# Substitutions in an antibody Fv against Acinetobacter ribosome silencing factor

A tyrosine on a β-strand of Acinetobacter ribosome silencing factor lay against both chains of this modelled antibody Fv, near a partly hydrophobic helical face. All structures were computer-generated and all binding effects predicted from them, so nothing was measured.

Target: MQAITKKQLLELVNAEVDKLIEDDETLVISDVKQEGHIFVFYADDLLNNPERIILAQEIIEKVEPLFRGKYILID

Starting Fv: VH: QVQLVQSGAEVKKPGASVKVSCKVSGYTIKDFNTHWVRQAPGKGLEWMGGFDPDDGEAIYAQKFQGRVTMTEDTSTDTAYMELSSLRSEDTAVYYCATELSNPYLKSDIDPWGRGTLVTVSS VL: QSALTQPPSASGSPGQSVTISCTGTSSDVGNLKGVSWYQQHPGKAPKLMIYEDFRRPSGVPDRFSGSKSGNTASLTVSGLQAEDEADYYCSSKLDDSIARVFGTGTKVTVL

Modelled complex:
């Protein structure tokens, strides 16, 4: 497993998110923490917009597995 | 267009039961936990319980254990809360609300239905 | 599980700050599972303002902030505006289940 900062991980995660969103949509993952062997993400901008929360959840379910087990957060 | 549409106001006598419905749209009800919270006139919010569709079971606040049943019908995307042996202190607005969370993207209880007024009077 | 303790009221003039406390126990506020804050205007459903102790949903102004220390959580409303006059409730997750407990509520008045 590779050590990574939160800032570095979020840059990689948002790059993957950008591949999956439509051109007229925006989604930015703003925070992450590591809980055991999985990552838990936060997109605070979305919580008063349920349709965007559901979209974000669908996208993150595809993105998180690309990172689990490969990195350890150091901060 | 996520929406929670609750059944209309009810007037009941002491000792009766009430069943409040909450039809969701914009998502499949089996994907998220549904919560029931009530508020007596001029009083605070009181968590009554919630339904976990993954195991098909409800968890109730101790105060309501034995009097409340929370169920879901996935074919109609509708949640139900039934409260029995009604008393005058059960007069309240009853809210359904959704916890739009999954293991990888956390949130909390949002959005909420508009509430259903249940009045218990002699 | 007992309701979390909040002051019954708080007030401030426009532009000032108001801080609301929410006190529980190690079984709730202190269990590190997360505290949320809800705003409720008369006749309306509650609206989520803060979750996971300090996180602000989209559309919630940055003048709303949350914090937690030990068994006490706090909501601070800075730059107080007339529309901030409402009832405020904290809530705590109780464990890894769906269970919650709400606070007793605080009426905020803008003078």
């Amino acid at each position: 497993m590779q050590a990574i900062t939160k800032k570095q991980l979020l840059e990689l995660v948002n790059a993957e998110v950008d591949k999956l969103i439509e051109d007229d949509e925006t989604l930015v993952i703003s925070d992450v923490k590591q809980e055991g062997h999985i990552f838990v993400f936060y997109a605070d901008d979305l919580l008063n917009n349920p349709e965007r929360i559901i979209l974000a959840q669908e996208i993150i379910e595809k993105v998180e597995p690309l990172f689990r087990g490969k990195y350890i957060l150091i901060d | 267009q996520v929406q929670l549409v609750q059944s209309g106001a009810e007037v009941k006598k002491p000792g009766a039961s009430v069943k409040v419905s909450c039809k969701v749209s914009g998502y499949t009800i089996k994907d998220f936990n549904t919560h029931w919270v009530r508020q007596a006139p001029g009083k605070g919010l009181e968590w009554m319980g919630g339904f976990d569709p993954d195991d098909g079971e409800a968890i109730y606040a101790q105060k309501f254990q034995g009097r409340v049943t929370m169920t879901e019908d996935t074919s109609t995307d509708t949640a139900y809360m039934e409260l029995s042996s009604l008393r005058s202190e059960d007069t309240a607005v009853y809210y359904c609300a959704t916890e739009l969370s999954n293991p990888y993207l956390k949130s909390d209880i949002d959005p909420w239905g508009r509430g259903t007024l249940v009045t218990v009077s002699s | 599980q007992s309701a979390l303790t909040q002051p019954p009221s708080a007030s401030g003039s426009p532009g000032q700050s108001v801080t609301i406390s929410c006190t529980g126990t190690s079984s709730d506020v202190g269990n590190l599972k997360g505290v949320s804050w809800y705003q409720q205007h008369p006749g309306k459903a509650p609206k989520l303002m803060i979750y996971e102790d300090f996180r602000r949903p989209s559309g919630v102004p940055d003048r709303f902030s949350g914090s937690k220390s030990g068994n006490t959580a706090s909501l601070t409303v800075s730059g107080l505006q007339a529309e901030d006059e409402a009832d405020y409730y904290c809530s705590s997750k109780l464990d890894d289940s769906i269970a919650r407990v709400f606070g007793t509520g605080t009426k905020v008045t803008v003078l």

Numbering runs sequentially along each chain, without an antibody numbering scheme. Each mutant was made from the current lead and compared with it.

## Heavy-chain p.Leu100Ser and p.Tyr104Pro

Predicted binding was weaker with this CDR-H3 pair, and no reliable pose emerged. Leu100 had touched target Ile53. Tyr104 had rested against target Ile38, Ile60 and Glu64, hydrogen-bonding to Arg68 and, backbone to backbone, Phe41. Proline lacks both the ring and the backbone NH, though serine may share the blame.

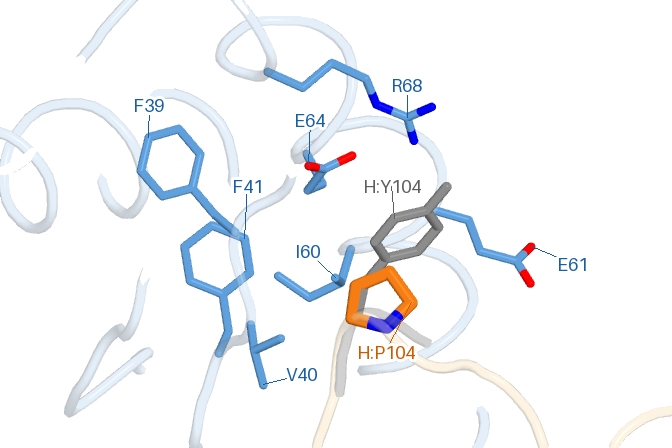
Heavy-chain p.Tyr104Pro near target Phe41, Ile60, Glu64 and Arg68, with the old side chain gray, the new one orange and the target blue. In every panel, a dashed line is a polar contact in that particular model; some don't hold up in repeat predictions, and the text doesn't count them.

## Light-chain p.Tyr51Val and p.Glu52Leu

The calculation disfavored this mutant, leaving its pose uncertain. Framework Tyr51 had contacted target Tyr42, Asp44 and Leu47, while CDR-L2 Glu52 had salt-bridged Lys33 and hydrogen-bonded Tyr42. Neither aliphatic replacement can make such polar bonds.

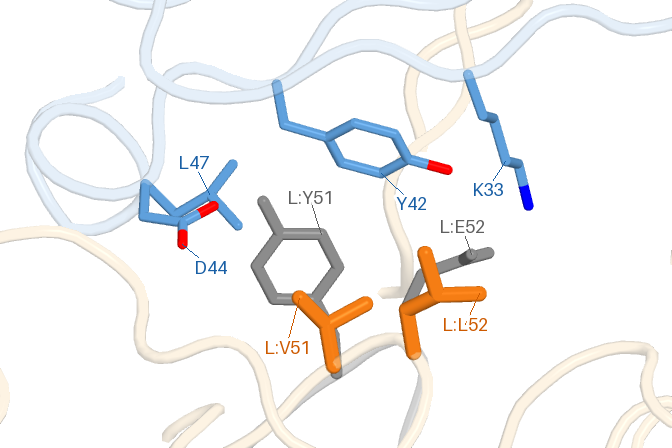
Light-chain p.Tyr51Val and p.Glu52Leu, overlaid on the earlier pose, with target Lys33, Tyr42, Asp44 and Leu47.

## Heavy-chain p.Leu100Arg and light-chain p.Glu52Val

Together these left predicted binding about unchanged. Arg100 traded target Ile53 for hydrogen bonds to Gln57. Val52 still touched target Tyr42 but lost its hydrogen bond and the Lys33 salt bridge. Gains and losses may have cancelled, so the lead stood.

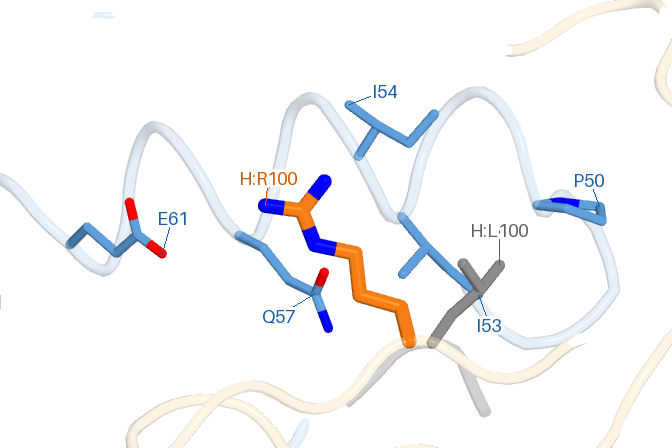
Heavy-chain p.Leu100Arg near target Ile53 and Gln57.

## Heavy-chain p.Asp31Lys and p.Ser101His

Predicted binding was much stronger, and this mutant became the current lead. In CDR-H1, Asp31 had made no steady contact, whereas Lys31 lay against target Gln57 and formed a backbone hydrogen bond with it. CDR-H3 His101, like serine, only grazed Gln57. Replacing an acid with a base may suit this acidic target, but neither substitution was tested alone.

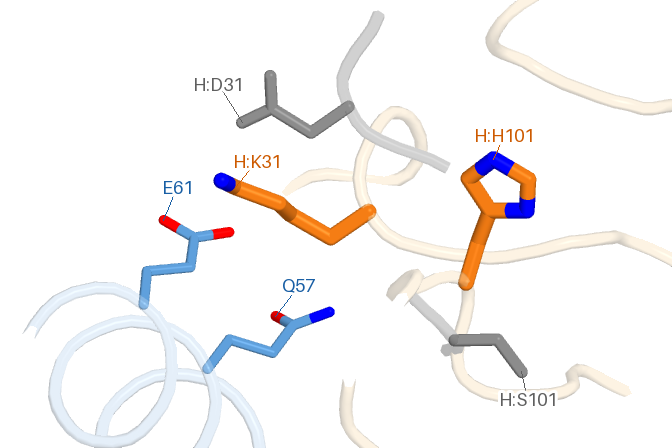
Heavy-chain p.Asp31Lys and p.Ser101His near target Gln57 and Glu61.

## Light-chain p.Arg55His

This CDR-L2 substitution was neutral in the calculation and was not kept. Histidine retained arginine's packing against target Asp31 and Tyr42, and a hydrogen bond to Asp31 apparently sufficed in place of the salt bridge.

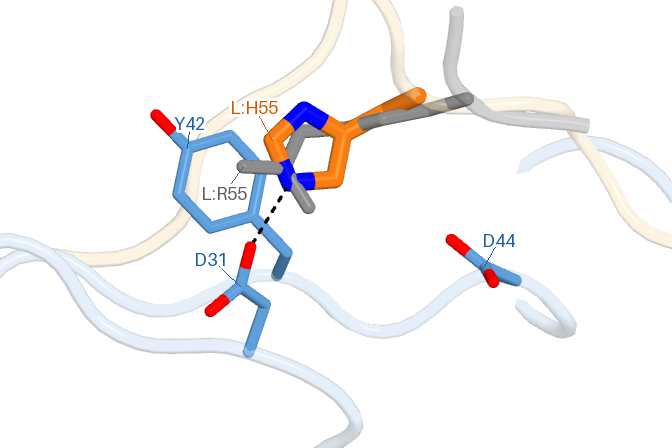
Light-chain p.Arg55His with target Asp31, Tyr42 and Asp44.

## Heavy-chain p.Asp110Ala

Predicted binding hardly moved, and the lead stayed. CDR-H3 Asp110 had only brushed target Leu47, and alanine brushed Leu47 and Asn48. Several polar contacts disappeared elsewhere, including the light-chain Glu52 salt bridge, without evident cost.

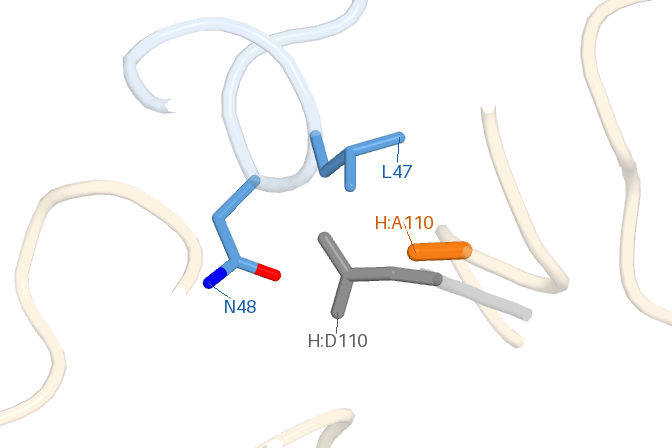
Heavy-chain p.Asp110Ala beside target Leu47 and Asn48.

## Heavy-chain p.Lys106Thr

The calculation showed no clear preference, so lysine remained. Threonine gave up this CDR-H3 position's contact with target Val40 but preserved the Tyr42 packing and the backbone hydrogen bond to Phe41. The long side chain seemed dispensable.

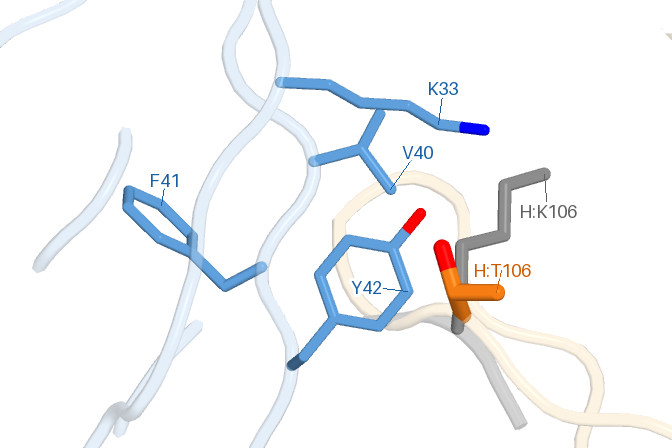
Heavy-chain p.Lys106Thr with target Val40, Phe41 and Tyr42.

## Heavy-chain p.Asn102Gln and p.Pro103Asp

This CDR-H3 pair was expected to hurt badly. The longer Gln102 abandoned asparagine's hydrogen bond to target Glu61 for one to the Gln57 backbone. Asp103, like proline, scarcely reached target Ile38 and Val40. Heavy-chain Leu105 also lost target Ile60, suggesting a shifted loop, which either substitution could have caused.

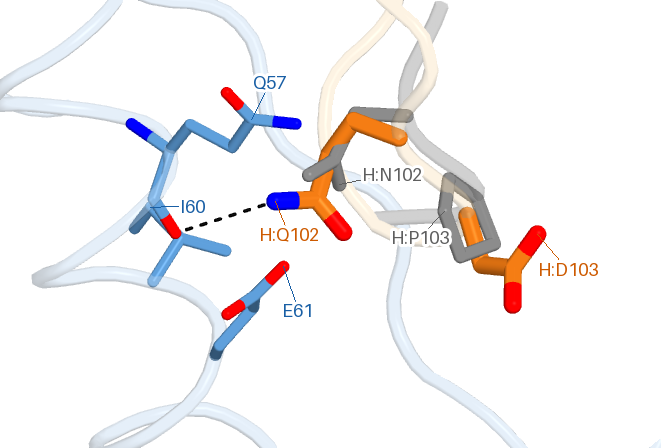
Heavy-chain p.Asn102Gln and p.Pro103Asp near target Gln57, Ile60 and Glu61.

## Heavy-chain p.Leu105Trp and light-chain p.Arg55Leu

Predicted binding was far weaker, with no dependable pose. CDR-H3 Leu105 had nestled among target Phe41, Leu46, Ala56 and Ile60, a pocket tryptophan might overfill. Leu55, meanwhile, could not replace arginine's salt bridge to target Asp31.

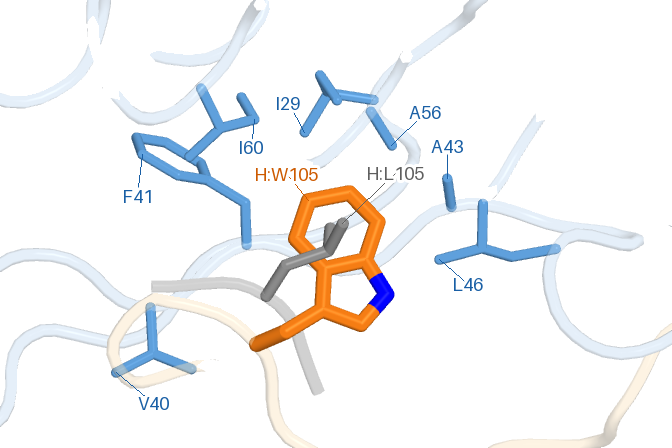
Heavy-chain p.Leu105Trp among target Phe41, Leu46, Ala56 and Ile60.

## Heavy-chain p.Lys106Ala

The calculation favored alanine, making this mutant the current lead. It kept the backbone bond to target Phe41 and the Tyr42 packing while losing Val40; heavy-chain Lys31 also lost its hydrogen bond to target Gln57. These contacts do not explain the gain. Since threonine was neutral, a very small side chain may simply fit best.

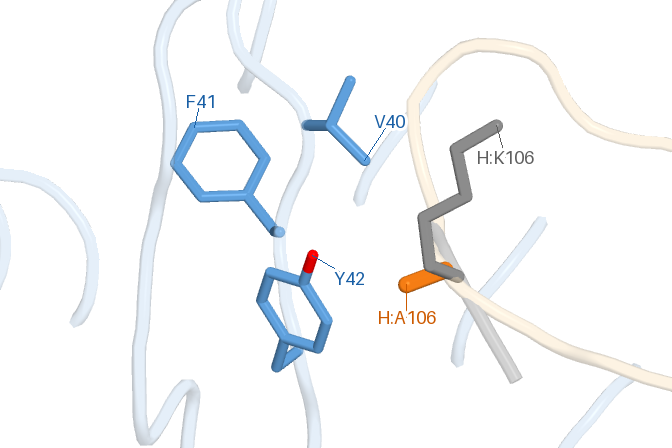
Heavy-chain p.Lys106Ala with target Val40, Phe41 and Tyr42.

## Heavy-chain p.Pro103Val

Valine made little difference to predicted binding and was not adopted. It packed against target Ile38, which proline had only skimmed, but that extra hydrophobic contact evidently added little.

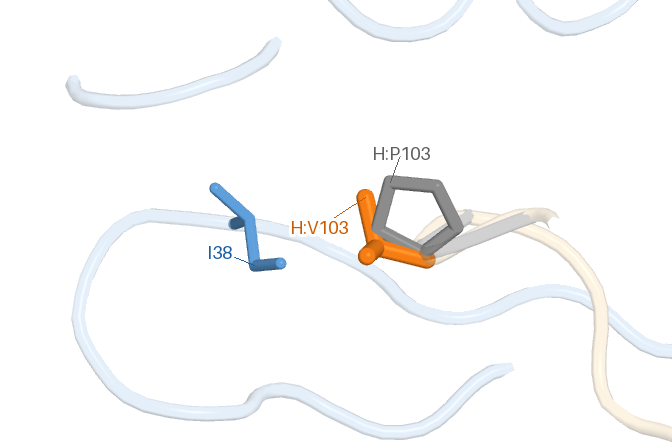
Heavy-chain p.Pro103Val beside target Ile38.

## Heavy-chain p.Asp110Ala on the Ala106 background

The calculation was again indifferent, and aspartate stayed. Here Asp110 had rested against target Leu47, while alanine barely reached Leu47 and Asn48, so that packing appeared unimportant.

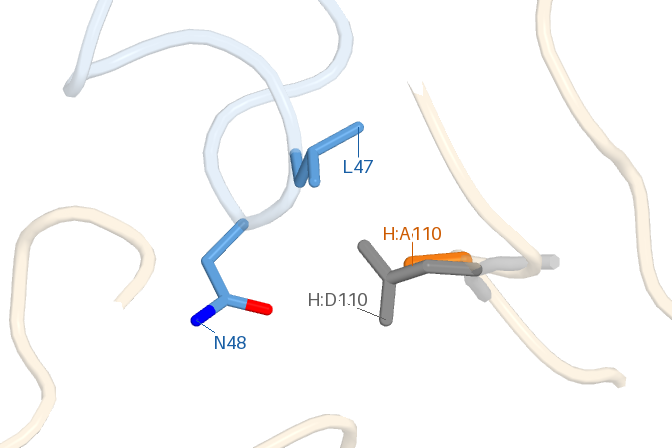
Heavy-chain p.Asp110Ala near target Leu47 and Asn48.

## Heavy-chain p.Gly26Arg and light-chain p.Arg55Phe

This combination was expected to hurt. In CDR-H1, glycine had grazed target Ile54, and Arg26 gained a salt bridge to Glu51. Phe55 packed against target Asp31 and Tyr42 without any polar bond, and heavy-chain Leu105 lost target Phe41. The losses may have outweighed the new bridge, though the substitutions' effects could not be separated.

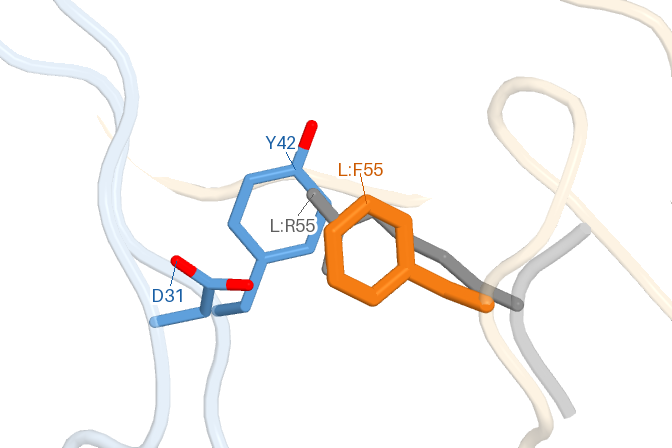
Light-chain p.Arg55Phe with target Asp31 and Tyr42.

## Heavy-chain p.Leu105Phe

Phenylalanine was strongly disfavored by the calculation. It retained leucine's contacts with target Phe41, Ala56 and Ile60 and added Ile29 and Leu46, yet heavy-chain Asn102 lost its bond to target Glu61. The ring probably displaced the loop despite touching more residues.

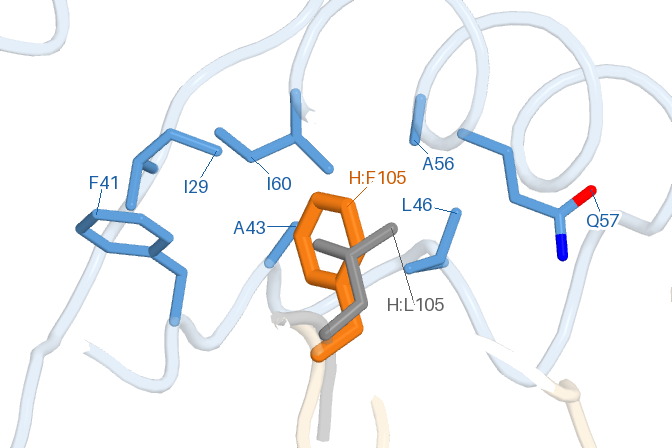
Heavy-chain p.Leu105Phe among target Ile29, Phe41, Leu46, Ala56 and Ile60.

## Heavy-chain p.Leu105Tyr and light-chain p.Arg55Ile

Predicted binding weakened sharply, and the complex could not be modelled with confidence. Tyrosine put another ring where leucine had met target Phe41, Ala56 and Ile60, while isoleucine removed the charge that had paired with target Asp31.

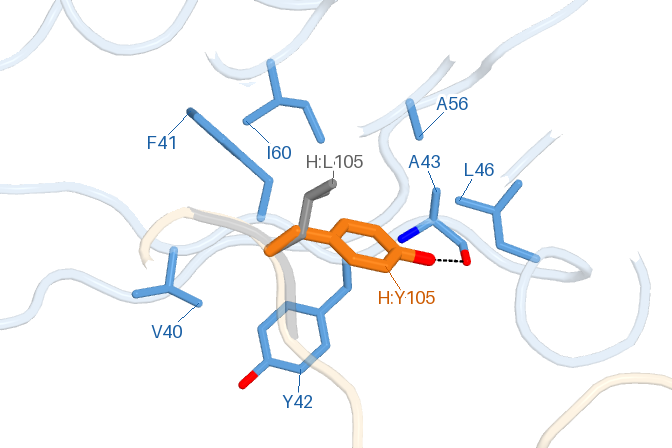
Heavy-chain p.Leu105Tyr near target Phe41, Ala56 and Ile60.

## Heavy-chain p.Phe32Ile

The calculation disfavored this CDR-H1 substitution. Phenylalanine had leaned on target Ile53, whereas isoleucine made no lasting contact, presumably lacking the reach. Heavy-chain Tyr27 picked up target Ile53 and Gln57, apparently without compensating.

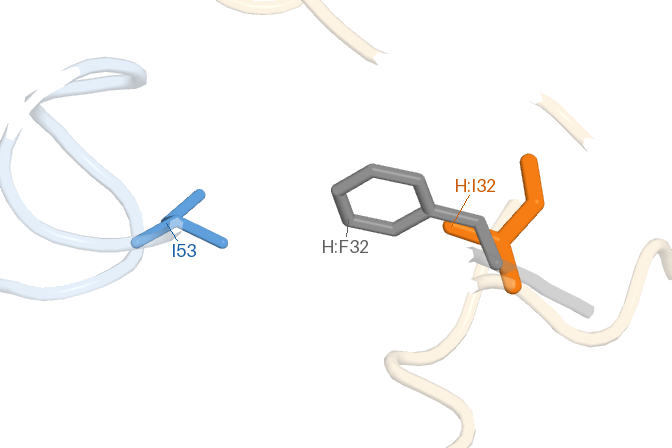
Heavy-chain p.Phe32Ile near target Ile53.

## Light-chain p.Glu52Asn

Predicted binding was weaker with asparagine. It preserved the packing and hydrogen bond with target Tyr42 but lost the Lys33 salt bridge. That suggests the charge helped here, although earlier mutants had lost the bridge without a net penalty.

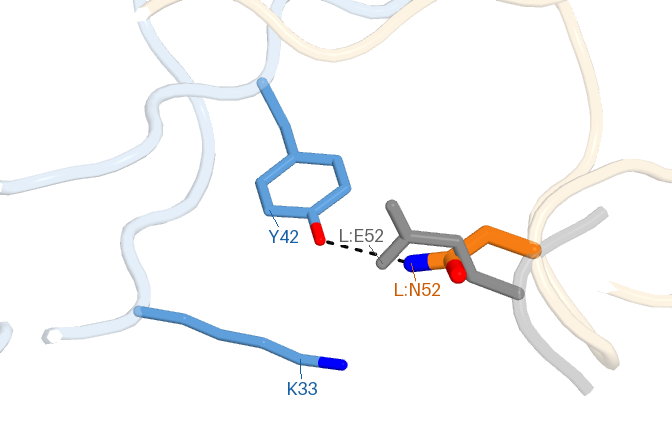
Light-chain p.Glu52Asn with target Lys33 and Tyr42.

## Heavy-chain p.Leu105Tyr

On its own, tyrosine was also expected to hurt greatly. It kept target Ile60 but left Phe41 and Ala56 for Tyr42 and Ala43, hydrogen-bonding to the Ala43 backbone. As with phenylalanine, the bond from heavy-chain Asn102 to target Glu61 vanished, again suggesting excess bulk.

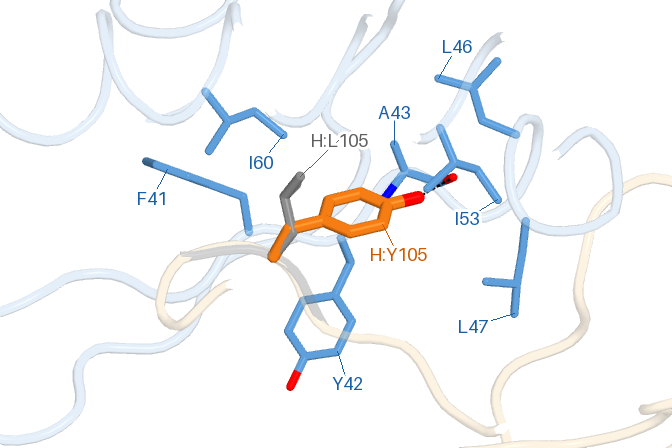
Heavy-chain p.Leu105Tyr with target Phe41, Tyr42, Ala43 and Ile60.

## The best design and what the predictions favor

The best design carried heavy-chain p.Asp31Lys, p.Ser101His and p.Lys106Ala. Its interface was confidently modelled, and its predicted binding was much stronger than at the start.

Final Fv: VH: QVQLVQSGAEVKKPGASVKVSCKVSGYTIKKFNTHWVRQAPGKGLEWMGGFDPDDGEAIYAQKFQGRVTMTEDTSTDTAYMELSSLRSEDTAVYYCATELHNPYLASDIDPWGRGTLVTVSS VL: QSALTQPPSASGSPGQSVTISCTGTSSDVGNLKGVSWYQQHPGKAPKLMIYEDFRRPSGVPDRFSGSKSGNTASLTVSGLQAEDEADYYCSSKLDDSIARVFGTGTKVTVL

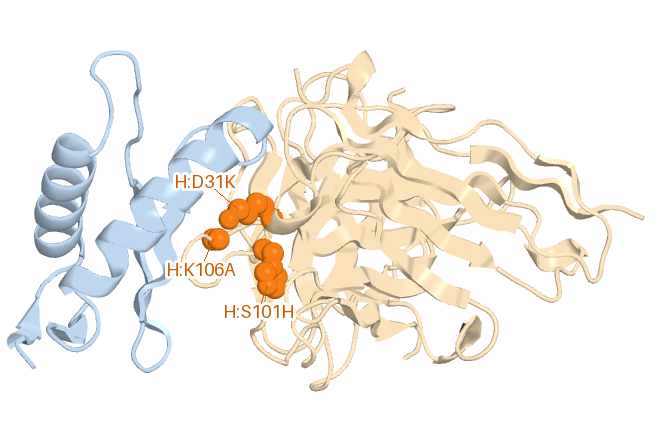
The final complex, with the target pale blue, the Fv pale orange and the substituted side chains as orange spheres.

The predictions favored a CDR-H3 paired with the target strand at Phe41 through the backbones of heavy-chain Tyr104 and a small residue at 106, preferably alanine. Heavy-chain Leu105 suited the Phe41, Ala56 and Ile60 pocket. Along the target helix, they favored heavy-chain Phe32 against Ile53 and the Lys31/His101 pair near Gln57, and the best design retained Asn102 bonded to Glu61.

Around target Tyr42, they favored keeping light-chain Tyr51, an acid at 52 facing Lys33, and a donor such as arginine or histidine at 55 facing Asp31. Heavy-chain 103 tolerated valine, and 110 tolerated alanine.

The clearest thing to avoid was an aromatic ring at heavy-chain 105. Proline at heavy-chain 104, the Gln102/Asp103 pair and hydrophobic residues at light-chain 55 also looked risky, though they were only tested in combinations.